The target was a PepSY domain-containing protein from Mycobacterium.

Target sequence: MSLDETLREHFAGVSTAEIIRRINRAPDFGYDDEEYELNRRLTEQSLTWKWVRGDSGHQVVEVFNPQTGQPAAFR

Starting binder sequence: PTEEERRIAALSKINTVLHRVLKGFIKRHGIEDDEIQEARVNLPNRHIGASTAEELAEAASEYVAFLESVIDPDEYEELLREGAAQ

Modelled complex:
């Protein structure tokens, strides 16, 4: 079973917003599996993400469109 | 398992270890460099999308090339040992 298939099965029924919340709550720079799945989902939408400094000084996810360089909505 | 299945499993493990190396490097030095931020997303995507031994080998080669370009050789060997031990 490929990593793609494993991630799809593991995160079935979990929203992208919830995945981001888990990454934002994680110590340091998130969790491996959640980051892999976020990569997978955003790539399907031609989007990407990066760490940015939040109001608390903690690193948080910002989703953006790499073609425009601007923050973007996601599904 | 077939010989091809064993190859795929081994190469998938190699890609996982290389990802651990990158995460270990980031943990030590921070993630302030745009090149590091891009690699953290782009390199795992090659692994996620790979379904053949050839594709996994290509993903691993790209990972190694990047890691060797940004990490001092002695630190890279140390991080490899740590990543493989997990």
């Amino acid at each position: 079973m490929s990593l793609d298939e494993t991630l799809r099965e593991h995160f079935a029924g979990v929203s992208t917003a919830e995945i981001i919340r888990r990454i934002n709550r994680a110590p340091d720079f998130g969790y491996d599996d959640e980051e892999y799945e976020l990569n997978r989902r955003l790539t399907e939408q031609s989007l990407t993400w990066k760490w940015v400094r939040g109001d608390s000084g903690h690193q948080v996810v910002e989703v953006f469109n790499p073609q425009t360089g601007q923050p973007a909505a996601f599904r | 398992p077939t010989e091809e299945e064993r190859r795929i499993a081994a190469l998938s493990k190699i890609n996982t270890v290389l990802h651990r190396v990158l995460k270990g490097f980031i943990k030590r030095h921070g993630i302030e460099d745009d090149e590091i931020q891009e690699a953290r997303v782009n390199l795992p995507n090659r692994h996620i999308g790979a379904s053949t031994a050839e594709e996994l080998a290509e993903a691993a080669s790209e990972y190694v090339a990047f890691l060797e370009s940004v990490i001092d050789p002695d630190e890279y060997e140390e991080l490899l040992r740590e990543g493989a031990a997990q």

Every structure and outcome here was computed, and none was measured in an experiment.

The first step paired p.Arg40Leu with p.Ile48Val in the binder's second helix. Binder Arg40 had formed a salt bridge with target Glu35 and rested against Trp49 and Trp51, while Ile48 had nestled among target Leu3, Asp4, Leu7, Tyr36 and Arg40. The predicted verdict was neutral for binding, so the starting design remained the running best. Leu40 kept both tryptophans and made a backbone hydrogen bond with target Asn39, and Val48 lost only target Arg40. The preserved hydrophobic contacts may explain the tolerance.

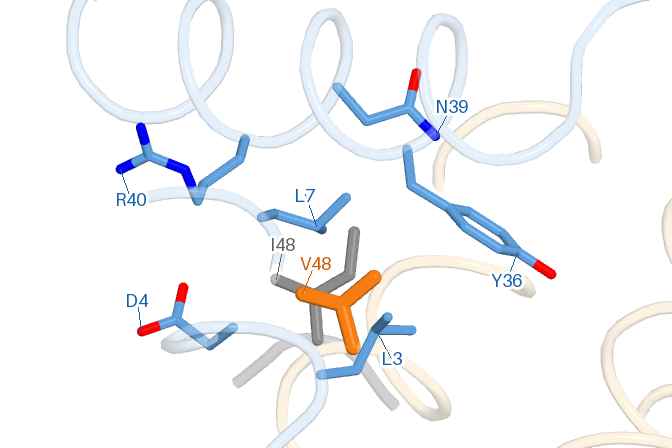
The p.Ile48Val edit, with the old side chain gray, the new one orange, and target Leu3, Asp4, Leu7, Tyr36, Asn39 and Arg40 blue. Dashes in these pictures mark polar contacts in a single prediction; some don't hold up in repeat predictions, and the text doesn't count them.

Next came p.Glu38Arg in helix 2 and p.Gly83Ala in helix 4, where neither original residue had steadily touched the target. The variant's predicted grip was tighter, and both edits entered the running best. The new residues made no steady contact either, although binder Arg20, Lys23 and Val41 gained packing against target Asp32, Phe29 and Asn39, respectively. The benefit was presumably indirect, perhaps through altered charge or alanine's preference for helices.

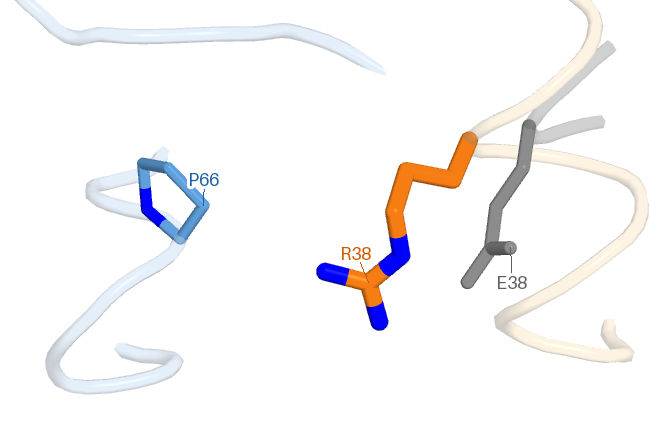
The p.Glu38Arg edit, shown with target Pro66.

The third step combined p.Ile48His with p.Gln86Ile. Ile48 had occupied the target's patch around Leu3, Leu7 and Tyr36, and Gln86, at the binder's tail, had touched target Phe29. The pair was predicted to weaken binding greatly and was dropped. No reliable pose emerged. Polar histidine may have suited that largely hydrophobic patch poorly, but either edit could have been responsible.

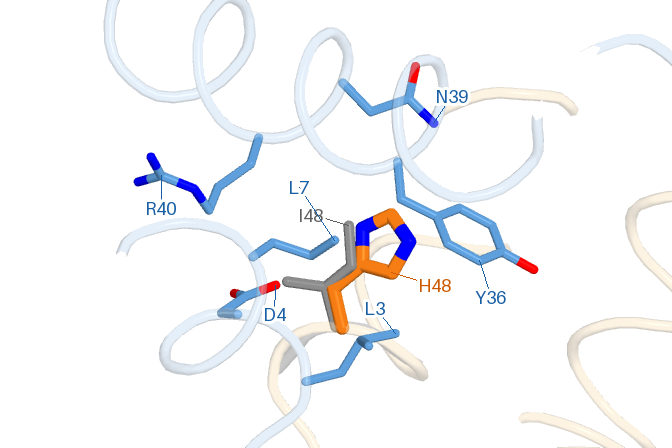
The p.Ile48His edit among target Leu3, Leu7, Tyr36 and Arg40.

Then p.Thr16Glu accompanied p.Ile48Phe. Thr16, in helix 1, had only grazed target Asp32 and Tyr36, whereas Ile48 had packed into its patch. The takeaway was that predicted binding deteriorated sharply, and neither edit was kept. The binder could not be placed with confidence, so repulsion from target Asp32 and crowding by the phenylalanine ring were only guesses.

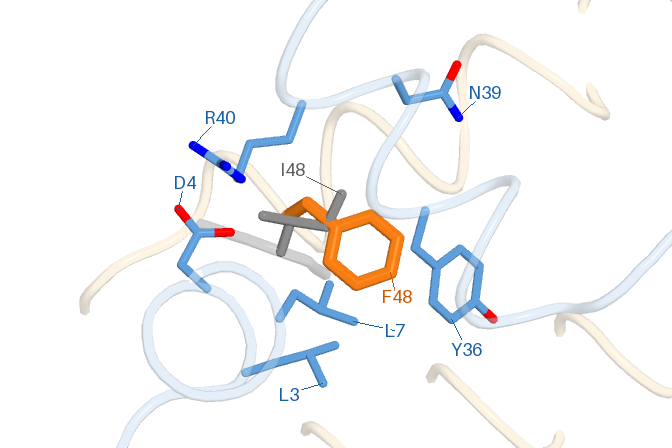
The p.Ile48Phe edit among target Leu3, Leu7, Tyr36 and Arg40.

The single edit p.Glu82Gln removed a charge from a helix 4 residue that had brushed target Phe29. It was computed to be neutral for binding, leaving the running best unchanged. Gln82 settled against that ring, a contact that apparently added little.

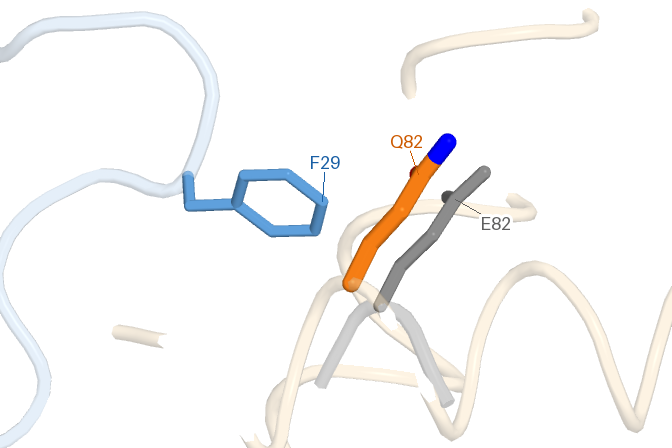
The p.Glu82Gln edit beside target Phe29.

The next step joined p.Arg20Ala in helix 1 to p.Gln37His in helix 2. Arg20 had lain against target Asp32 in a salt bridge, and Gln37 had lightly touched target Lys50 and Trp51. The modelled grip was far looser, and the pair was discarded. There was no trustworthy pose to inspect. Alanine could not have preserved the salt bridge, though the histidine may also have contributed.

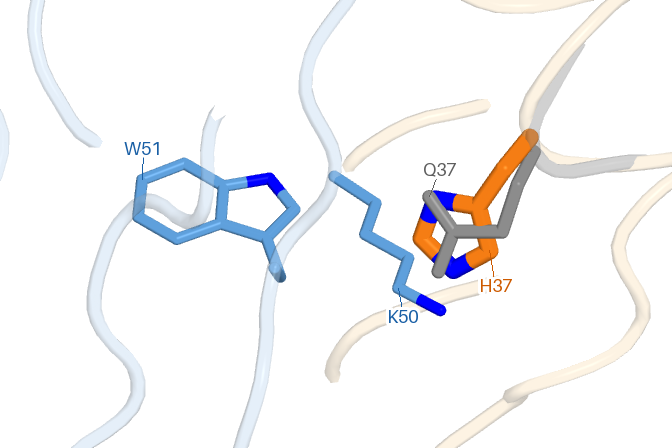
The p.Gln37His edit, laid onto the earlier design's pose, with target Lys50 and Trp51.

In helix 2, p.Asn45His replaced a residue that had hydrogen-bonded to target Thr43. This edit weakened predicted binding and was not retained. His45 still touched Thr43 but made no hydrogen bond, and among other shifts, binder His19 lost its bond to target Glu35. The compact amide probably met the threonine at a distance and angle that the ring could not reproduce.

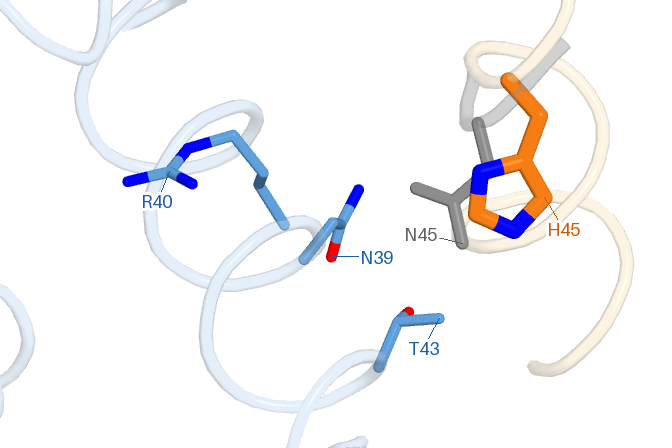
The p.Asn45His edit with target Asn39, Arg40 and Thr43.

The edits p.Lys23Phe and p.Arg40Leu came together. Lys23, in helix 1, had formed salt bridges with target Asp32 and Glu35 and a hydrogen bond to the Phe29 backbone. Binder Arg40 had lain across both target tryptophans and bonded to the Trp49 backbone. Predicted binding deteriorated, and the running best stood. Phe23 touched target Asp28, Phe29, Gly30, Glu35 and Trp51, and Leu40 kept the tryptophans, but the polar bonds were gone. Hydrophobic packing seemed a poor substitute beside this acidic surface.

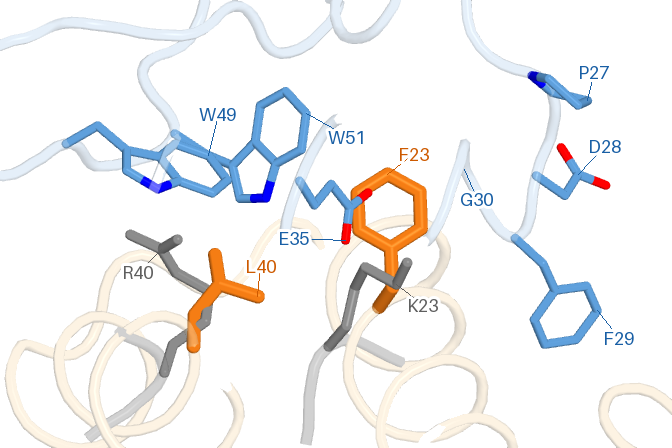
The p.Lys23Phe and p.Arg40Leu edits with target Asp28, Phe29, Glu35, Trp49 and Trp51.

Then p.His19Tyr changed a helix 1 residue that had hydrogen-bonded to target Glu35 and leaned on Tyr36. The predicted verdict was strongly stabilizing for binding, and the edit joined the running best. Tyr19 retained the hydrogen bond while packing against target Asp32, Glu35 and Tyr36, although binder Arg20 lost its packing with Asp32. The larger ring probably covered this target helix more fully without sacrificing a hydrogen bond donor.

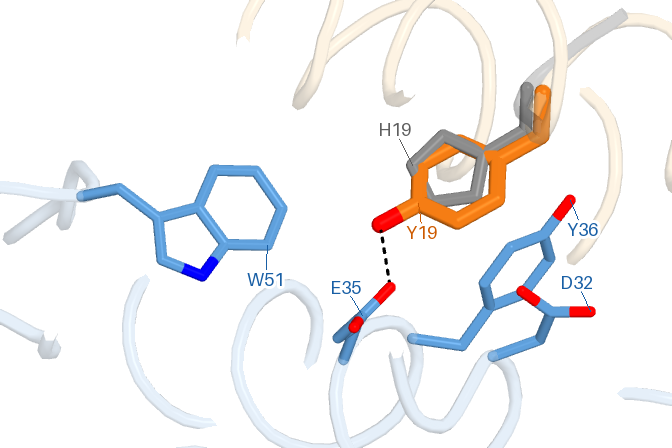
The p.His19Tyr edit with target Asp32, Glu35, Tyr36 and Trp51.

The following step paired p.Gln37His with p.Ile48Phe. Gln37 had skimmed target Trp49 and Lys50, and Ile48 had held its usual patch. The predicted grip was looser, so both edits were set aside. His37 hydrogen-bonded to target Thr48 and touched Lys50, while Phe48 kept target Leu3, Leu7 and Tyr36 but lost Asp4 and Arg40. The new contacts along the target's strand may have been unable to offset a poorer fit at binder position 48.

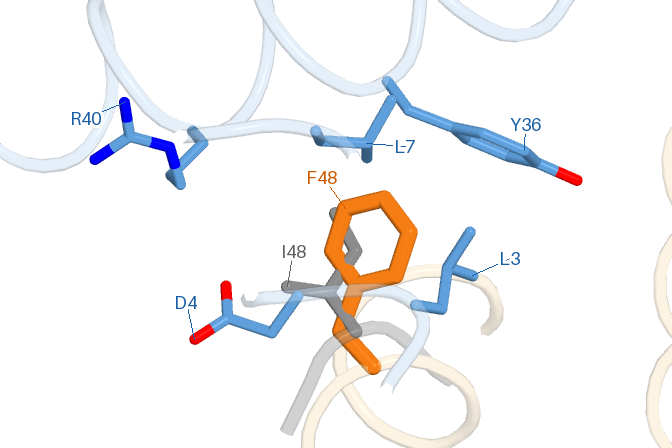
The p.Ile48Phe edit with target Leu3, Asp4, Leu7, Tyr36 and Arg40.

Next, p.Asn15Asp was combined with p.Ile48Phe. Asn15, in helix 1, had just reached target Tyr36, one of Ile48's packing partners. The combination greatly weakened computed binding and was dropped. Both new residues kept their predecessors' contacts, so those did not explain the result. Elsewhere, binder His47 lost its hydrogen bond and packing with target Tyr36, and binder Gln86 left target Phe29, suggesting a disturbance beyond the edited sites.

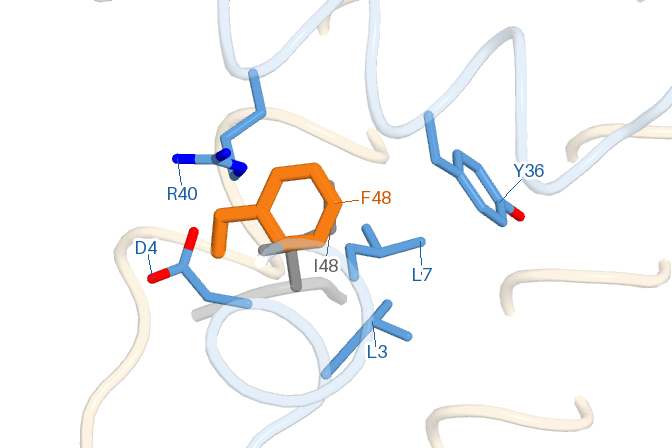
The p.Ile48Phe edit amid target Leu3, Asp4, Leu7, Tyr36 and Arg40.

On its own, p.Ile48Tyr replaced the isoleucine lying among target Leu3, Asp4, Leu7, Tyr36 and Arg40. The takeaway was a steep fall in predicted binding, and isoleucine stayed. Tyr48 hydrogen-bonded to the backbone of target Arg40 but packed only against that residue and Leu3. This isolated edit suggested that the patch preferred a compact, branched side chain to a large ring, even one offering an extra bond.

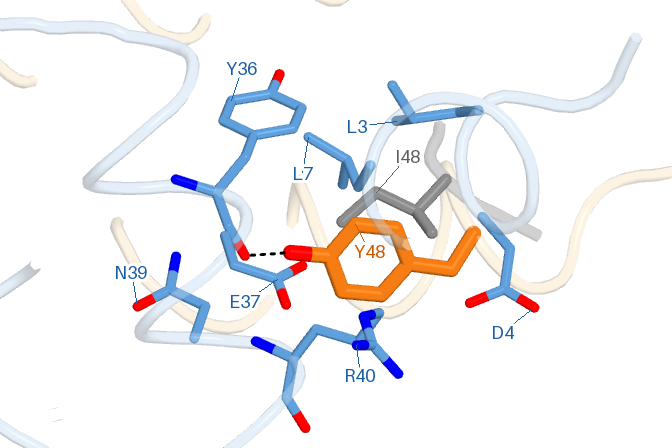
The p.Ile48Tyr edit with target Leu3, Asp4, Leu7, Tyr36 and Arg40.

Another step made p.Arg40Leu and p.His47Phe in helix 2. Binder Arg40 had packed against both target tryptophans and bonded to the Trp49 backbone, while His47 had touched target Leu3 and Tyr36 and hydrogen-bonded to the latter. The pair was predicted to be strongly destabilizing for binding and was not kept. Leu40 merely grazed target Trp51, and Phe47 preserved the packing without the bond. Since Leu40 had been tolerated in the first step, suspicion fell on Phe47, though the backgrounds differed.

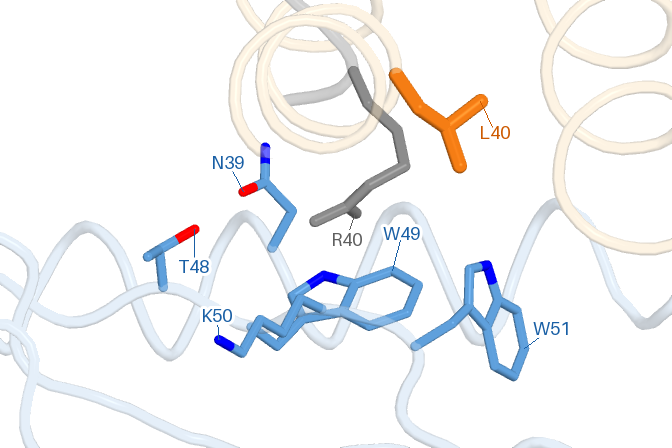
The p.Arg40Leu edit with target Asn39, Thr48, Trp49, Lys50 and Trp51.

Then came p.Lys23Leu with p.Arg40Ile. Lys23 had engaged target Asp32, Glu35, Trp51 and the Phe29 backbone, and binder Arg40 had rested on the tryptophans. The modelled grip loosened, and the running best was unchanged. Leu23 touched only target Phe29, while Ile40 kept the tryptophans and made a backbone hydrogen bond with target Asn39. As with phenylalanine at binder position 23, losing the lysine's salt bridges was a plausible cost.

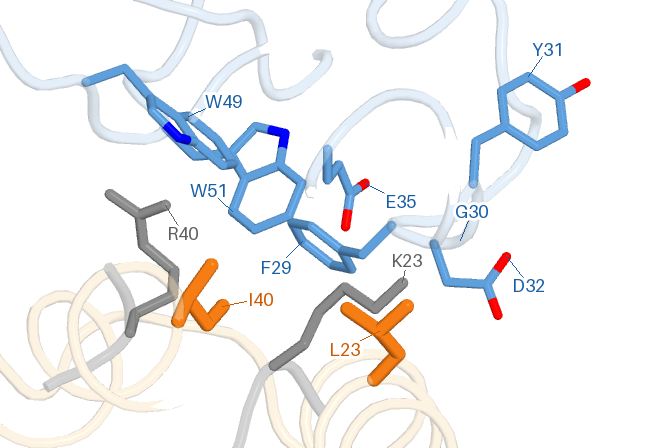
The p.Lys23Leu and p.Arg40Ile edits with target Phe29, Asp32, Glu35, Trp49 and Trp51.

The next pair was p.Arg40Gln and p.Pro44Gly. Binder Arg40 had held the tryptophans and the backbone of target Trp49, and Pro44, within helix 2, had pressed against target Tyr36. Together the edits strengthened predicted binding and were carried forward. Gln40 hydrogen-bonded to target Trp51, and Gly44 only brushed target Tyr36 and Asn39. Binder Ile26 and Gln37 gained contacts with Trp51, while Ile48 lost target Leu3. Removing the proline may have let the helix settle differently, or glutamine may have suited Trp51 better, but the step could not separate the two.

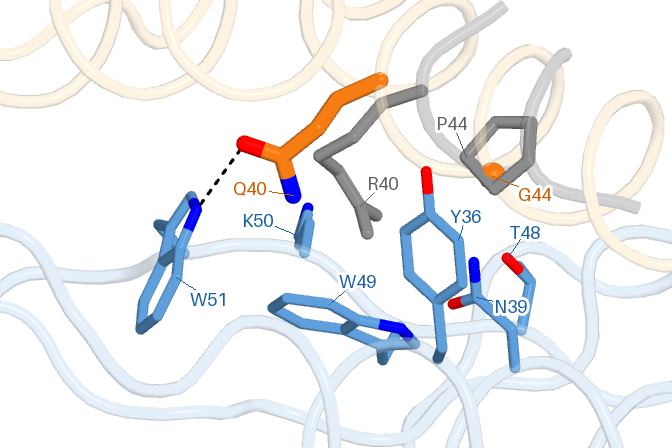
The p.Arg40Gln and p.Pro44Gly edits with target Tyr36, Asn39, Trp49 and Trp51.

On that background, p.His47Lys replaced the ring that had touched target Leu3 and hydrogen-bonded to Tyr36. Computed binding deteriorated, so histidine was retained. Lys47 still lay against Tyr36 but lost both the bond and Leu3. Taken with the earlier phenylalanine variant, this suggested that the site favored histidine's combination of a flat ring and a polar nitrogen.

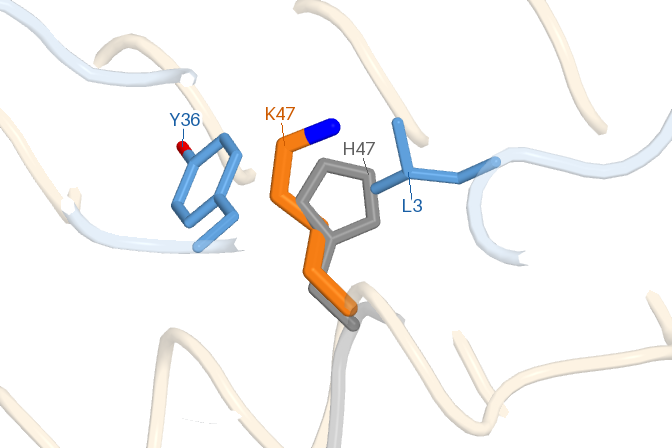
The p.His47Lys edit beside target Leu3 and Tyr36.

The edits p.Arg20Lys and p.Ile48Asp followed. Arg20 had formed a salt bridge with target Asp32, and Ile48 had contacted target Asp4, Leu7 and Tyr36. The predicted verdict was severely destabilizing for binding, and neither was adopted. No dependable pose was found. Lysine conserved the positive charge, so the likelier culprit was aspartate, which would have put a negative charge beside target Leu7 and the like-charged Asp4.

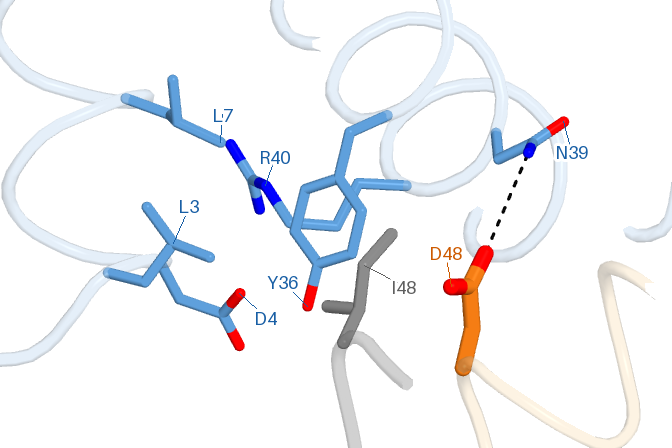
The p.Ile48Asp edit among target Leu3, Asp4, Leu7 and Tyr36.

In helix 1, p.Tyr19Phe was paired with p.Arg20Phe. Tyr19 had packed along the target helix and hydrogen-bonded to its Glu35, while Arg20 had paired with target Asp32. The predicted grip was much looser, and the running best stood. Phe19 kept the packing but lacked the bonding hydroxyl. Phe20 touched target Phe29, Tyr31 and Asp32, and binder Lys23 also lost its salt bridge to Asp32. Dismantling this polar network probably cost more than the added packing returned.

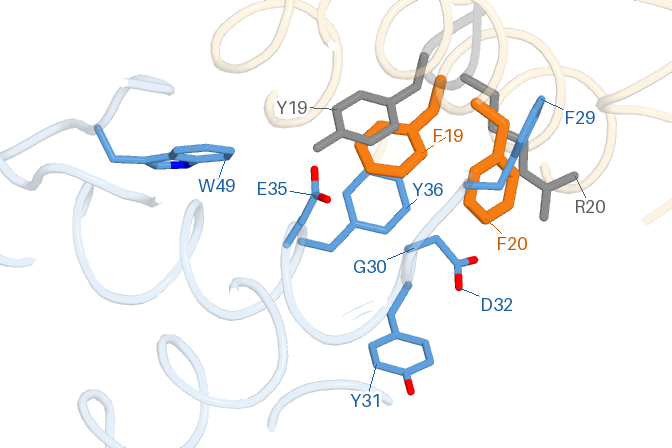
The p.Tyr19Phe and p.Arg20Phe edits with target Phe29, Tyr31, Asp32, Glu35 and Tyr36.

In helix 2, p.Leu43Val accompanied p.Ile48Tyr. Leu43 had made slight contact with target Tyr36, and Ile48 had sat against target Asp4, Leu7 and Tyr36. The pair greatly weakened predicted binding and was discarded. Val43 had no steady contact, Tyr48 shifted to target Leu3, Asn39 and Arg40, and binder Asn45 lost its bond to target Thr43. The ring again seemed unable to occupy isoleucine's place.

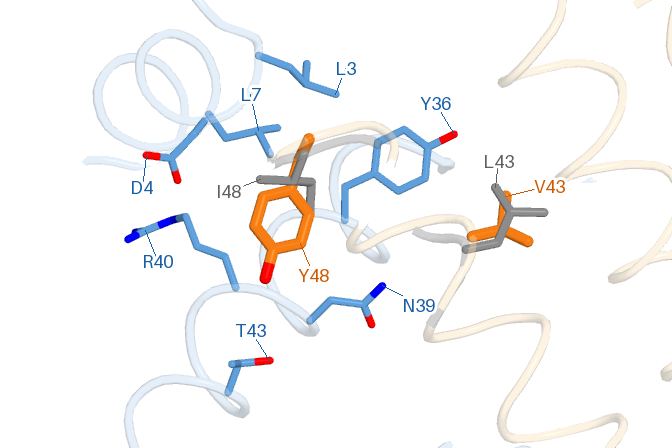
The p.Ile48Tyr and p.Leu43Val edits with target Leu3, Leu7, Tyr36, Asn39, Arg40 and Thr43.

The overall best design carried p.His19Tyr, p.Glu38Arg, p.Arg40Gln, p.Pro44Gly and p.Gly83Ala. Its interface was confidently modelled, and its predicted binding was far better than that of the start.

Final binder sequence: PTEEERRIAALSKINTVLYRVLKGFIKRHGIEDDEIQRAQVNLGNRHIGASTAEELAEAASEYVAFLESVIDPDEYEELLREAAAQ

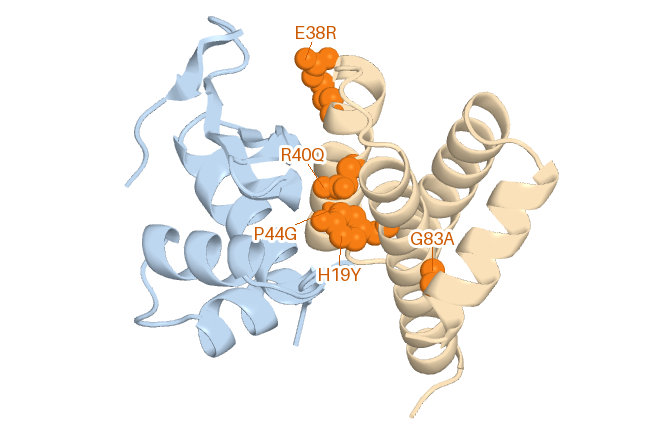
The whole final complex, with the target pale blue, the binder pale orange and side chains that differ from the start as orange spheres.

The predictions favored a binder whose first helix met target Asp32 and Glu35 with hydrogen bond donors and positive charge. Tyrosine at binder position 19 gave the clearest single gain, alongside the existing Arg20 and Lys23. Every variant with a nonpolar residue at 20 or 23 fared worse, although each carried a second edit.

In the binder's second helix, they favored a compact, branched hydrophobic residue at 48 against target Leu7 and Tyr36, histidine at 47 to bond with Tyr36, and asparagine at 45 to bond with target Thr43. Binder Gln37 and Gln40 engaged target Trp51, with Gln40 favored in combination with Gly44, while Arg38 and Ala83 helped as a pair without steady contact. The predictions argued against rings or a negative charge at binder position 48, and against giving up the polar bonds at 19, 20, 23, 45 and 47 for packing alone.